The target was a BadM/Rrf2 family transcriptional regulator from Marinilabiliaceae.

Target sequence: MKFSKRVYYGLVFLMQLHYTWPSYKTVKELAESDGLPHKFLEGIAADLRKGGFIDVKRGSMGGYRLAKTLKEISLLDVILCLEVDWGHNEKIETREVNASDKQMIITEFLNDTSESIKKVLSEIFLDSLPQRYSGDDSIMYYI

Starting minibinder sequence: SMEELKSFIKFLVELLEKTQKRIREREAEGKEEYKEEIKKDRELAIHLLNKIFFLMNYLIENQ

Predicted structure:
Amino acid sequence: MKFSKRVYYGLVFLMQLHYTWPSYKTVKELAESDGLPHKFLEGIAADLRKGGFIDVKRGSMGGYRLAKTLKEISLLDVILCLEVDWGHNEKIETREVNASDKQMIITEFLNDTSESIKKVLSEIFLDSLPQRYSGDDSIMYYI
Amino acid sequence: SMEELKSFIKFLVELLEKTQKRIREREAEGKEEYKEEIKKDRELAIHLLNKIFFLMNYLIENQ
Repeated sequence: MKFSKRVYYGLVFLMQLHYTWPSYKTVKELAESDGLPHKFLEGIAADLRKGGFIDVKRGSMGGYRLAKTLKEISLLDVILCLEVDWGHNEKIETREVNASDKQMIITEFLNDTSESIKKVLSEIFLDSLPQRYSGDDSIMYYI
Repeated sequence: SMEELKSFIKFLVELLEKTQKRIREREAEGKEEYKEEIKKDRELAIHLLNKIFFLMNYLIENQ
């Protein structure tokens, strides 16, 4: 279970689009403000678009903007959208038929803990997160 | 010990759940006097999440 750089930059991307709404902004414009790799953000934007979080407008005046308000997007929504390992409604399973009792107990603990965390994440919405500027990523660093 | 680590993780998860519940209840009340307390609780919830994730990854890697 990880709170990856991908999720962190996806959150930053959505929060920036809040302040530029209703304007469409390109990934290049947004990447320059934060110093992020352009190609990395294109992949994130593609997934967020598929998840219904952002709209795309094609053409020379095109780009991305929010399709939902930040108060309609939970932290869990973003994590499930951007992290395949979280998004499949699958529990951590033992891979061996004769897994030790200790391995089974740890697996059950991790599964129970993960479900508790998902519940909390579903209740934290993006409009309630601390305000962000470039260079302040301390909250996400340890995940 | 591994059992102490599990107990500590469980404690942090319980504290996170209580903190989030307090935020929800105070937001529902909507009183101006709770605004700073809600802000502090939101910051606490994020710090607890970060610590829980770090400790769970440690447990997975060191089982």

Every structure and every verdict on binding here came from prediction, not measurement.

## Mutant 1: position 50

We begin with phenylalanine in place of Asn50, on the binder's second helix. It was predicted to bind better and became the working design. Asparagine had rested against the target's Ile143, whereas the ring reached the target's Phe3, Ile139 and Tyr142. That broader nonpolar contact may have helped in this particular sequence, although new contacts appeared elsewhere too.

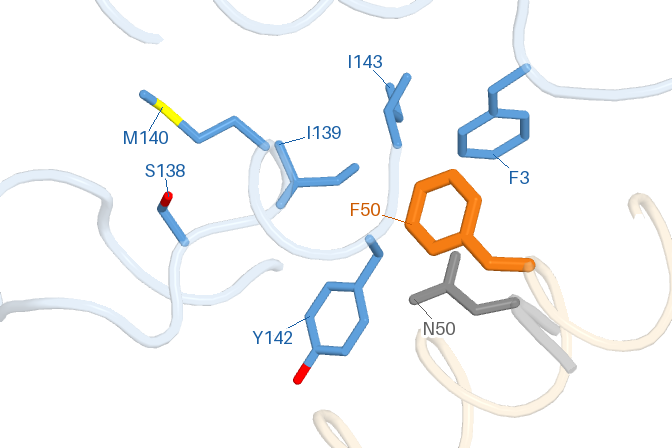
Phenylalanine (orange, new) in place of Asn50 (gray, old), with target residues including Phe3, Ile139, Tyr142 and Ile143 in blue. These views use one predicted model apiece and draw its polar contacts as dashes; the discussion ignores those that don't recur across predictions.

## Mutant 2: position 6

Next came methionine in place of Lys6, on the first helix. Predicted binding improved greatly, and the replacement was kept. Lysine had lain against the target's Phe109; methionine held that contact and added the target's Ile106, which binder Leu59 now met as well. A flexible, uncharged chain probably suited this greasy patch better than one ending in a charge.

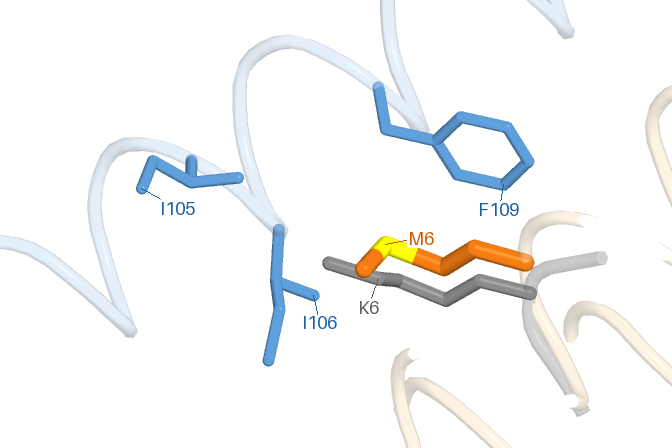
Methionine in place of Lys6, beside the target's Ile105, Ile106 and Phe109.

## Mutant 3: position 50

What about restoring asparagine in place of Phe50? Predicted binding was essentially unchanged, so the working design kept phenylalanine. Asparagine gave up the target's Phe3 but stayed against its Tyr142 and formed a hydrogen bond to that residue's backbone, perhaps an even trade. Notice that the ring's earlier advantage did not show up again with Met6 in the binder.

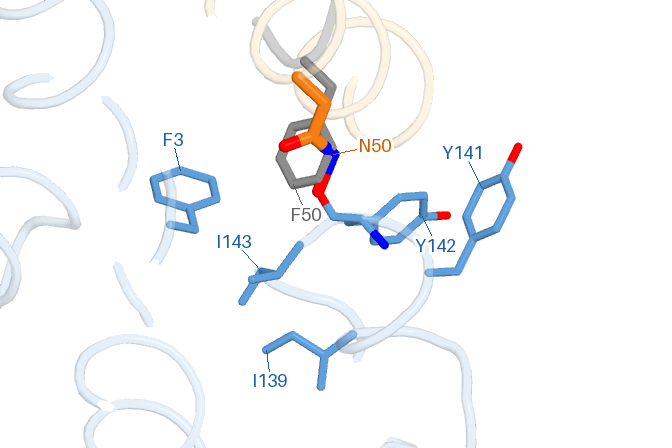
Asparagine in place of Phe50, near the target's Phe3, Tyr142 and Ile143.

## Mutant 4: positions 42 and 47

This mutant put isoleucine in place of Arg42 and tyrosine in place of His47, both on the second helix. It came out behind in the prediction and was dropped. Position 42 still met the target's Ser128, and position 47 its Tyr142, so the contacts offered no clear explanation.

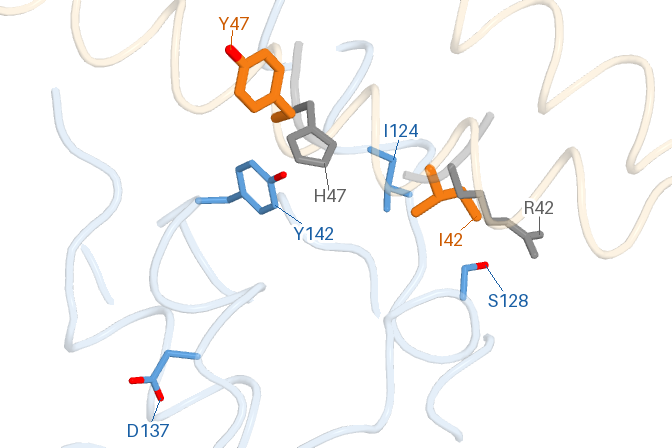
Isoleucine in place of Arg42 and tyrosine in place of His47, with the target's Ile124, Ser128, Asp137 and Tyr142.

## Mutant 5: position 59

With glycine in place of Leu59, late in the second helix, the modelled interface deteriorated sharply. Leucine had nestled among the target's Ile106, Phe109 and Leu110, while glycine, having no side chain, made no lasting contact. The likely cost was an uncovered hydrophobic patch, perhaps compounded by glycine's tendency to loosen helices. Leucine stayed.

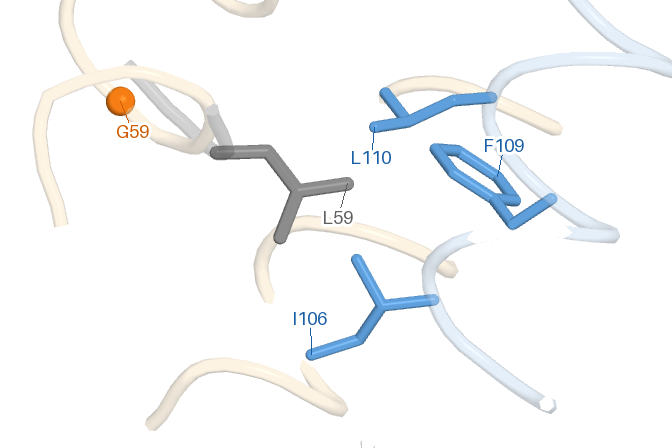
Glycine in place of Leu59, opposite the target's Ile106, Phe109 and Leu110.

## Mutant 6: positions 50 and 53

Now consider tyrosine in place of both Phe50 and Phe53. The pair was expected to hurt and was not kept. Binder Tyr50 retained the old ring's partners, adding the target's Ile143 and a hydrogen bond to the backbone of its Tyr142. Binder Tyr53, however, lost the target's Lys2 and Ile117. That cast suspicion on position 53, though this mutant could not separate the two.

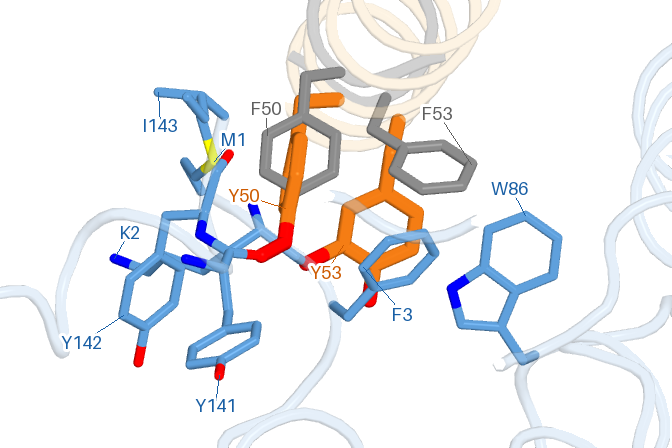
Tyrosine in place of Phe50 and Phe53, with the target's Met1, Lys2, Phe3, Trp86, Tyr142 and Ile143.

## Mutant 7: positions 6 and 17

On the first helix, glutamine went in place of Met6 and lysine in place of Glu17. This mutant was predicted to bind far worse and was discarded. Glutamine kept the target's Phe109 but lost its Ile106, while position 17 only grazed the target before and after. Glutamine thus resembled the original lysine, suggesting that position 6 favored a nonpolar tip, although the charge reversal at 17 may also have mattered.

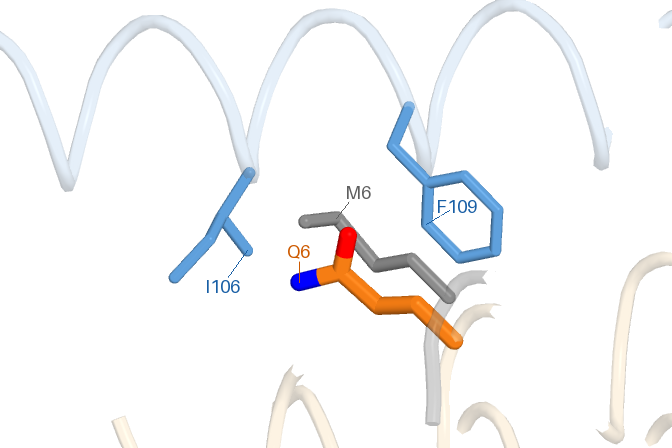
Glutamine in place of Met6, beside the target's Ile106 and Phe109.

## Mutant 8: position 50

Arginine in place of Phe50 left predicted binding about level, and the working design stood. The ring's contacts with the target's Phe3 and Tyr142 gave way to contact with its Ile143, including a backbone hydrogen bond. Apparently, quite different side chains could find a partner here, at the end of the target's chain.

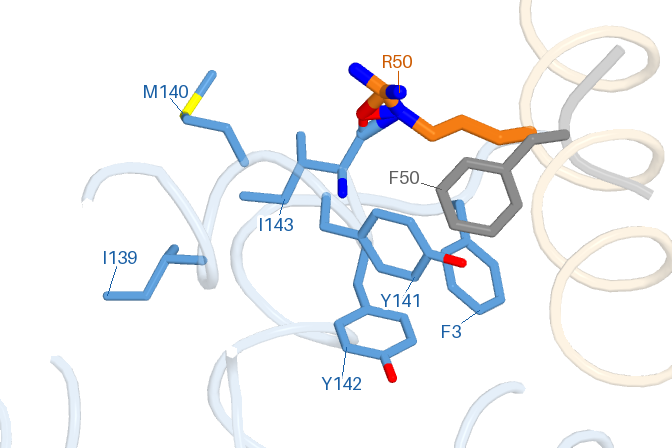
Arginine in place of Phe50, near the target's Phe3, Tyr142 and Ile143.

## Mutant 9: positions 2 and 46

Then came aspartate in place of Met2 and phenylalanine in place of Ile46, one on each helix. The modelled interface improved, and both entered the working design. Methionine had lacked a stable partner; aspartate formed a salt bridge with the target's Lys102 and touched its Ile106. Isoleucine had only skimmed the target's Leu129 and Pro130, whereas the larger ring settled against its Leu75, Leu129 and Tyr142. Charge pairing, fuller packing or both could have been responsible.

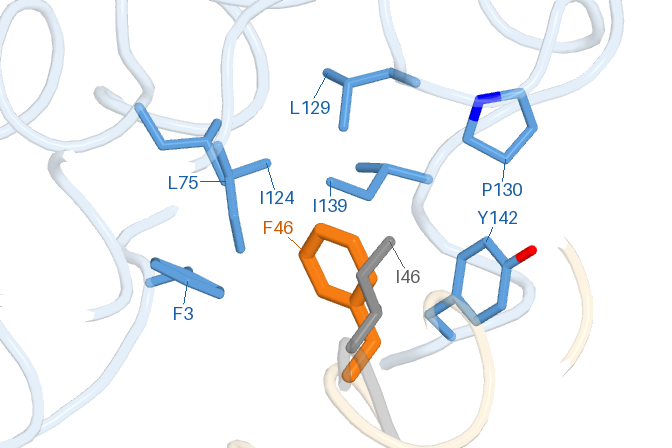
Phenylalanine in place of Ile46, among the target's Leu75, Leu129, Pro130 and Tyr142.

## Mutant 10: positions 13 and 63

Isoleucine in place of Val13, on the first helix, came with glycine in place of Gln63, the binder's last residue. Predicted binding was greatly reduced, and neither was retained. Isoleucine pressed on the target's Thr113, which valine had merely brushed, and glycine lost glutamine's hydrogen bond to the target's Gln103. Binder Met56 also slipped off the target's Leu110. Crowding or the missing bond may have outweighed the contacts gained elsewhere.

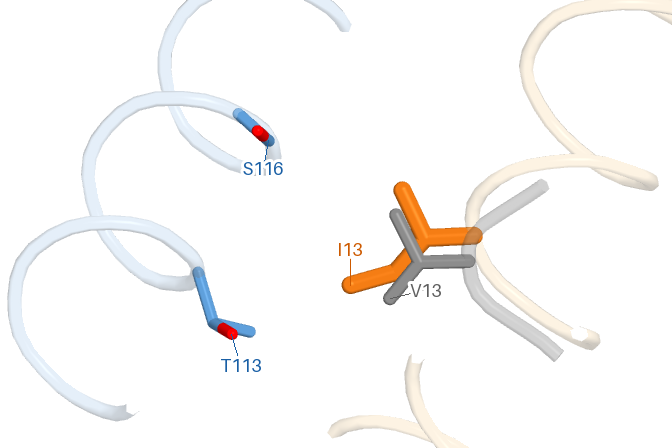
Isoleucine in place of Val13, facing the target's Thr113 and Ser116.

## Mutant 11: positions 13 and 57

Here we had histidine in place of Val13 and leucine in place of Asn57. The mutant came out far behind in the prediction and was set aside. It could not be placed reliably on the target, so its contacts were unknown. We can only reason from the old ones: Asn57, on the binder's second helix, had made a hydrogen bond to the backbone of the target's Met1, which a leucine side chain could not supply. Histidine may also have been too bulky at 13.

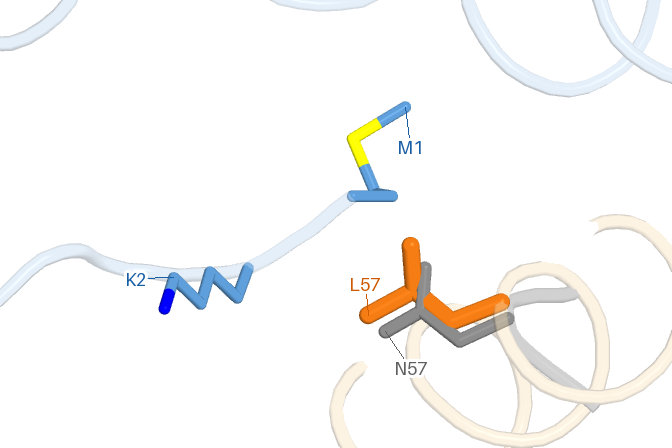
Leucine in place of Asn57, with the mutant laid onto the working design's pose beside the target's Met1 and Lys2.

## Mutant 12: position 53

Tyrosine in place of Phe53 now appeared alone. It was predicted to bind worse, so phenylalanine remained. Phenylalanine had touched the target's Met1, Lys2, Phe3, Trp86 and Ile117; of those, tyrosine kept only Lys2, and binder Asn57 lost its hydrogen bond to the target's backbone. The added hydroxyl was probably hard to accommodate in this largely nonpolar pocket, which also fitted mutant 6.

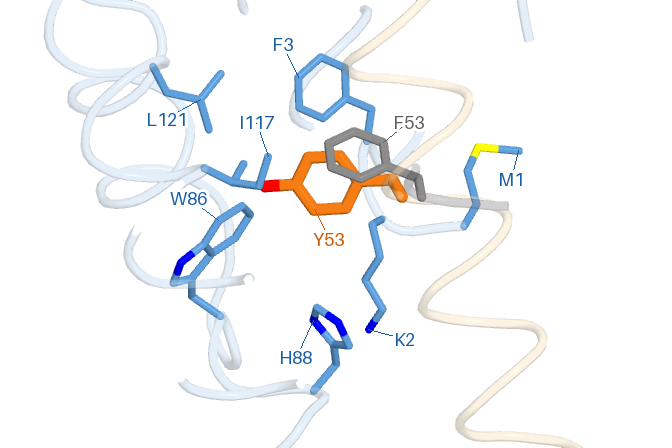
Tyrosine in place of Phe53, with the target's Met1, Lys2, Phe3, Trp86 and Ile117.

## Mutant 13: position 49

Midway along the second helix, isoleucine in place of Leu49 made no appreciable difference to predicted binding, and leucine was retained. Contact shifted from the target's Ile117 to its Phe3, while binder Ile52 took up the vacated contact. One hydrophobic arrangement seemed to substitute for another.

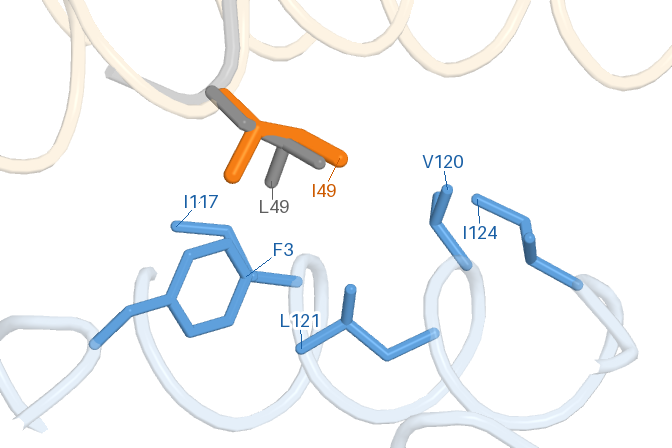
Isoleucine in place of Leu49, near the target's Phe3, Ile117 and Leu121.

## Mutant 14: positions 13 and 43

With leucine in place of Val13 and glutamine in place of Glu43, predicted binding was reduced, and the working design stayed as it was. Leucine leaned on the target's Ser116. On the second helix, glutamine lost glutamate's contact with the target's Tyr142 and scarcely reached its Asp137. Once again a larger residue at 13 accompanied a setback, hinting at limited room, but each had come with another replacement.

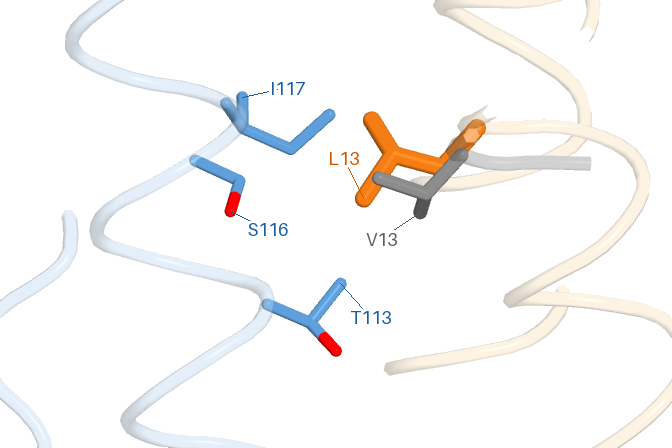
Leucine in place of Val13, facing the target's Thr113, Ser116 and Ile117.

## Mutant 15: position 16

Glutamine in place of Leu16, on the first helix, was expected to hurt badly and was not adopted. Leucine had sat against the target's Val120, which glutamine only brushed. Binder Gln20 also lost that valine, and binder Arg24 lost its salt bridge to the target's Glu123. A polar amide presumably made a poor partner for valine and unsettled the neighboring turns of helix.

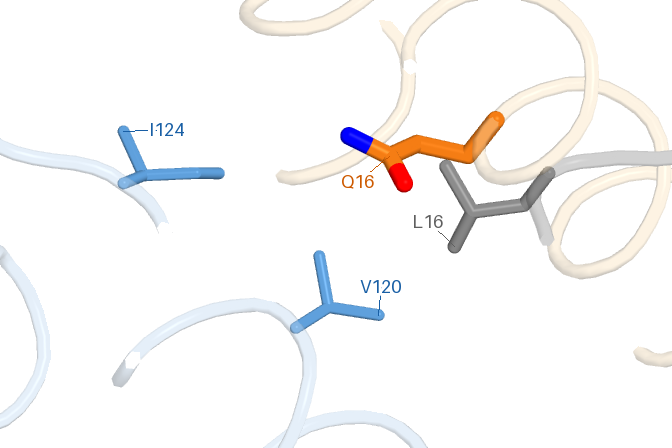
Glutamine in place of Leu16, beside the target's Val120 and Ile124.

## Mutant 16: positions 52 and 63

This mutant combined serine in place of Ile52, on the second helix, with threonine in place of Gln63. The modelled interface deteriorated, and both were left behind. Position 52 touched the target's Ile117 only lightly either way, but lost a faint contact with its Thr113. Threonine traded the hydrogen bond to the target's Gln103 for contact with its Ile106. Either that trade or the loss of nonpolar bulk at 52 might have been the cost.

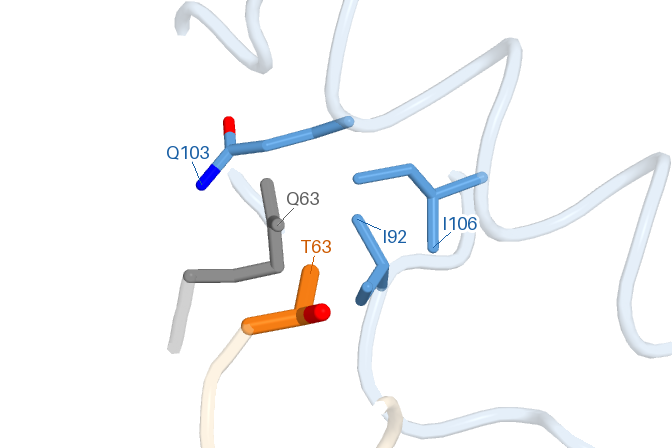
Threonine in place of Gln63, near the target's Ile92, Gln103 and Ile106.

## Mutant 17: positions 45 and 53

The second helix then received arginine in place of Ala45 and methionine in place of Phe53. This mutant came out ahead in the prediction, and both were kept. Alanine had made no consistent contact, whereas arginine reached the target's Val120 and Ile124, probably using its long hydrocarbon stem. Methionine preserved contact with the target's Met1, Phe3 and Trp86, though not its Lys2 or Ile117, and unlike tyrosine brought no hydroxyl. Binder Gln20 also gained a hydrogen bond to the target's Glu123. Neither replacement could be credited alone.

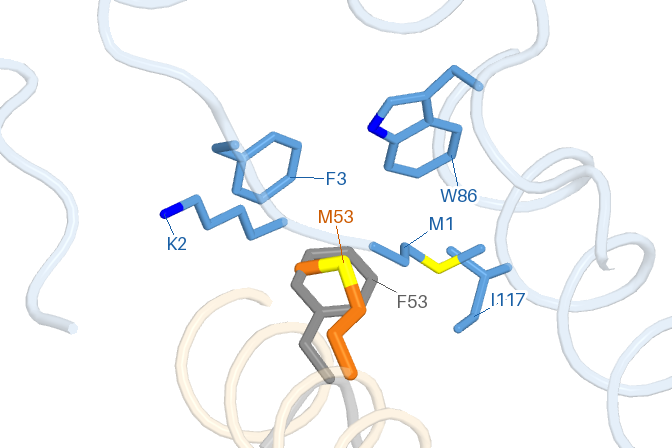
Methionine in place of Phe53, with the target's Met1, Lys2, Phe3, Trp86 and Ile117.

## The design and its target

That last mutant was the best overall, predicted to bind far better than the starting binder. It carried forward Asp2, Met6, Arg45, Phe46, Phe50 and Met53.

Final sequence: SDEELMSFIKFLVELLEKTQKRIREREAEGKEEYKEEIKKDRELRFHLLFKIMFLMNYLIENQ

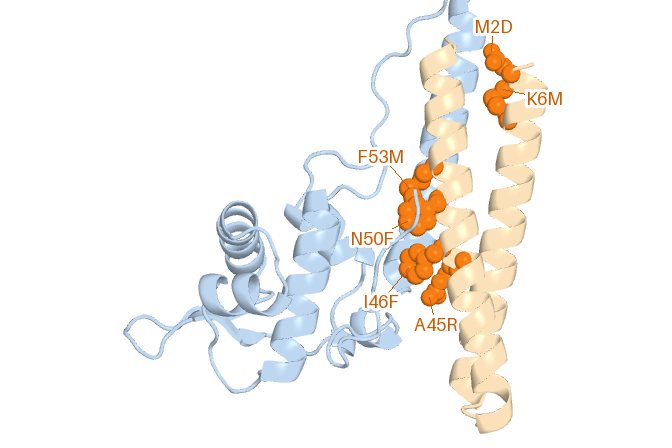
The final complex, with the target pale blue, the binder pale orange and side chains that differ from the start as orange spheres.

So what did this target want? Above all, the predictions favored nonpolar side chains over its hydrophobic helical surface: binder Met6 and Leu59 against the target's Ile106 and Phe109, and binder Leu16 against its Val120. Single replacements made a large difference at each. By the target's Met1, Phe3 and Trp86, they favored phenylalanine or methionine at binder position 53.

With less certainty, since the evidence came from pairs, they favored an acid at binder position 2 facing the target's Lys102, a long side chain at 45, an aromatic ring at 46, and hydrogen-bonding asparagine at 57. Position 49 accepted leucine or isoleucine, and position 50, once Met6 was present, accepted phenylalanine, asparagine or arginine.

The clearest things to avoid, according to the predictions, were glycine at 59, glutamine at 16, a charged or polar tip at 6, and tyrosine at 53. More tentatively, they favored keeping valine at 13 over anything larger, and glutamine at 63 over anything shorter.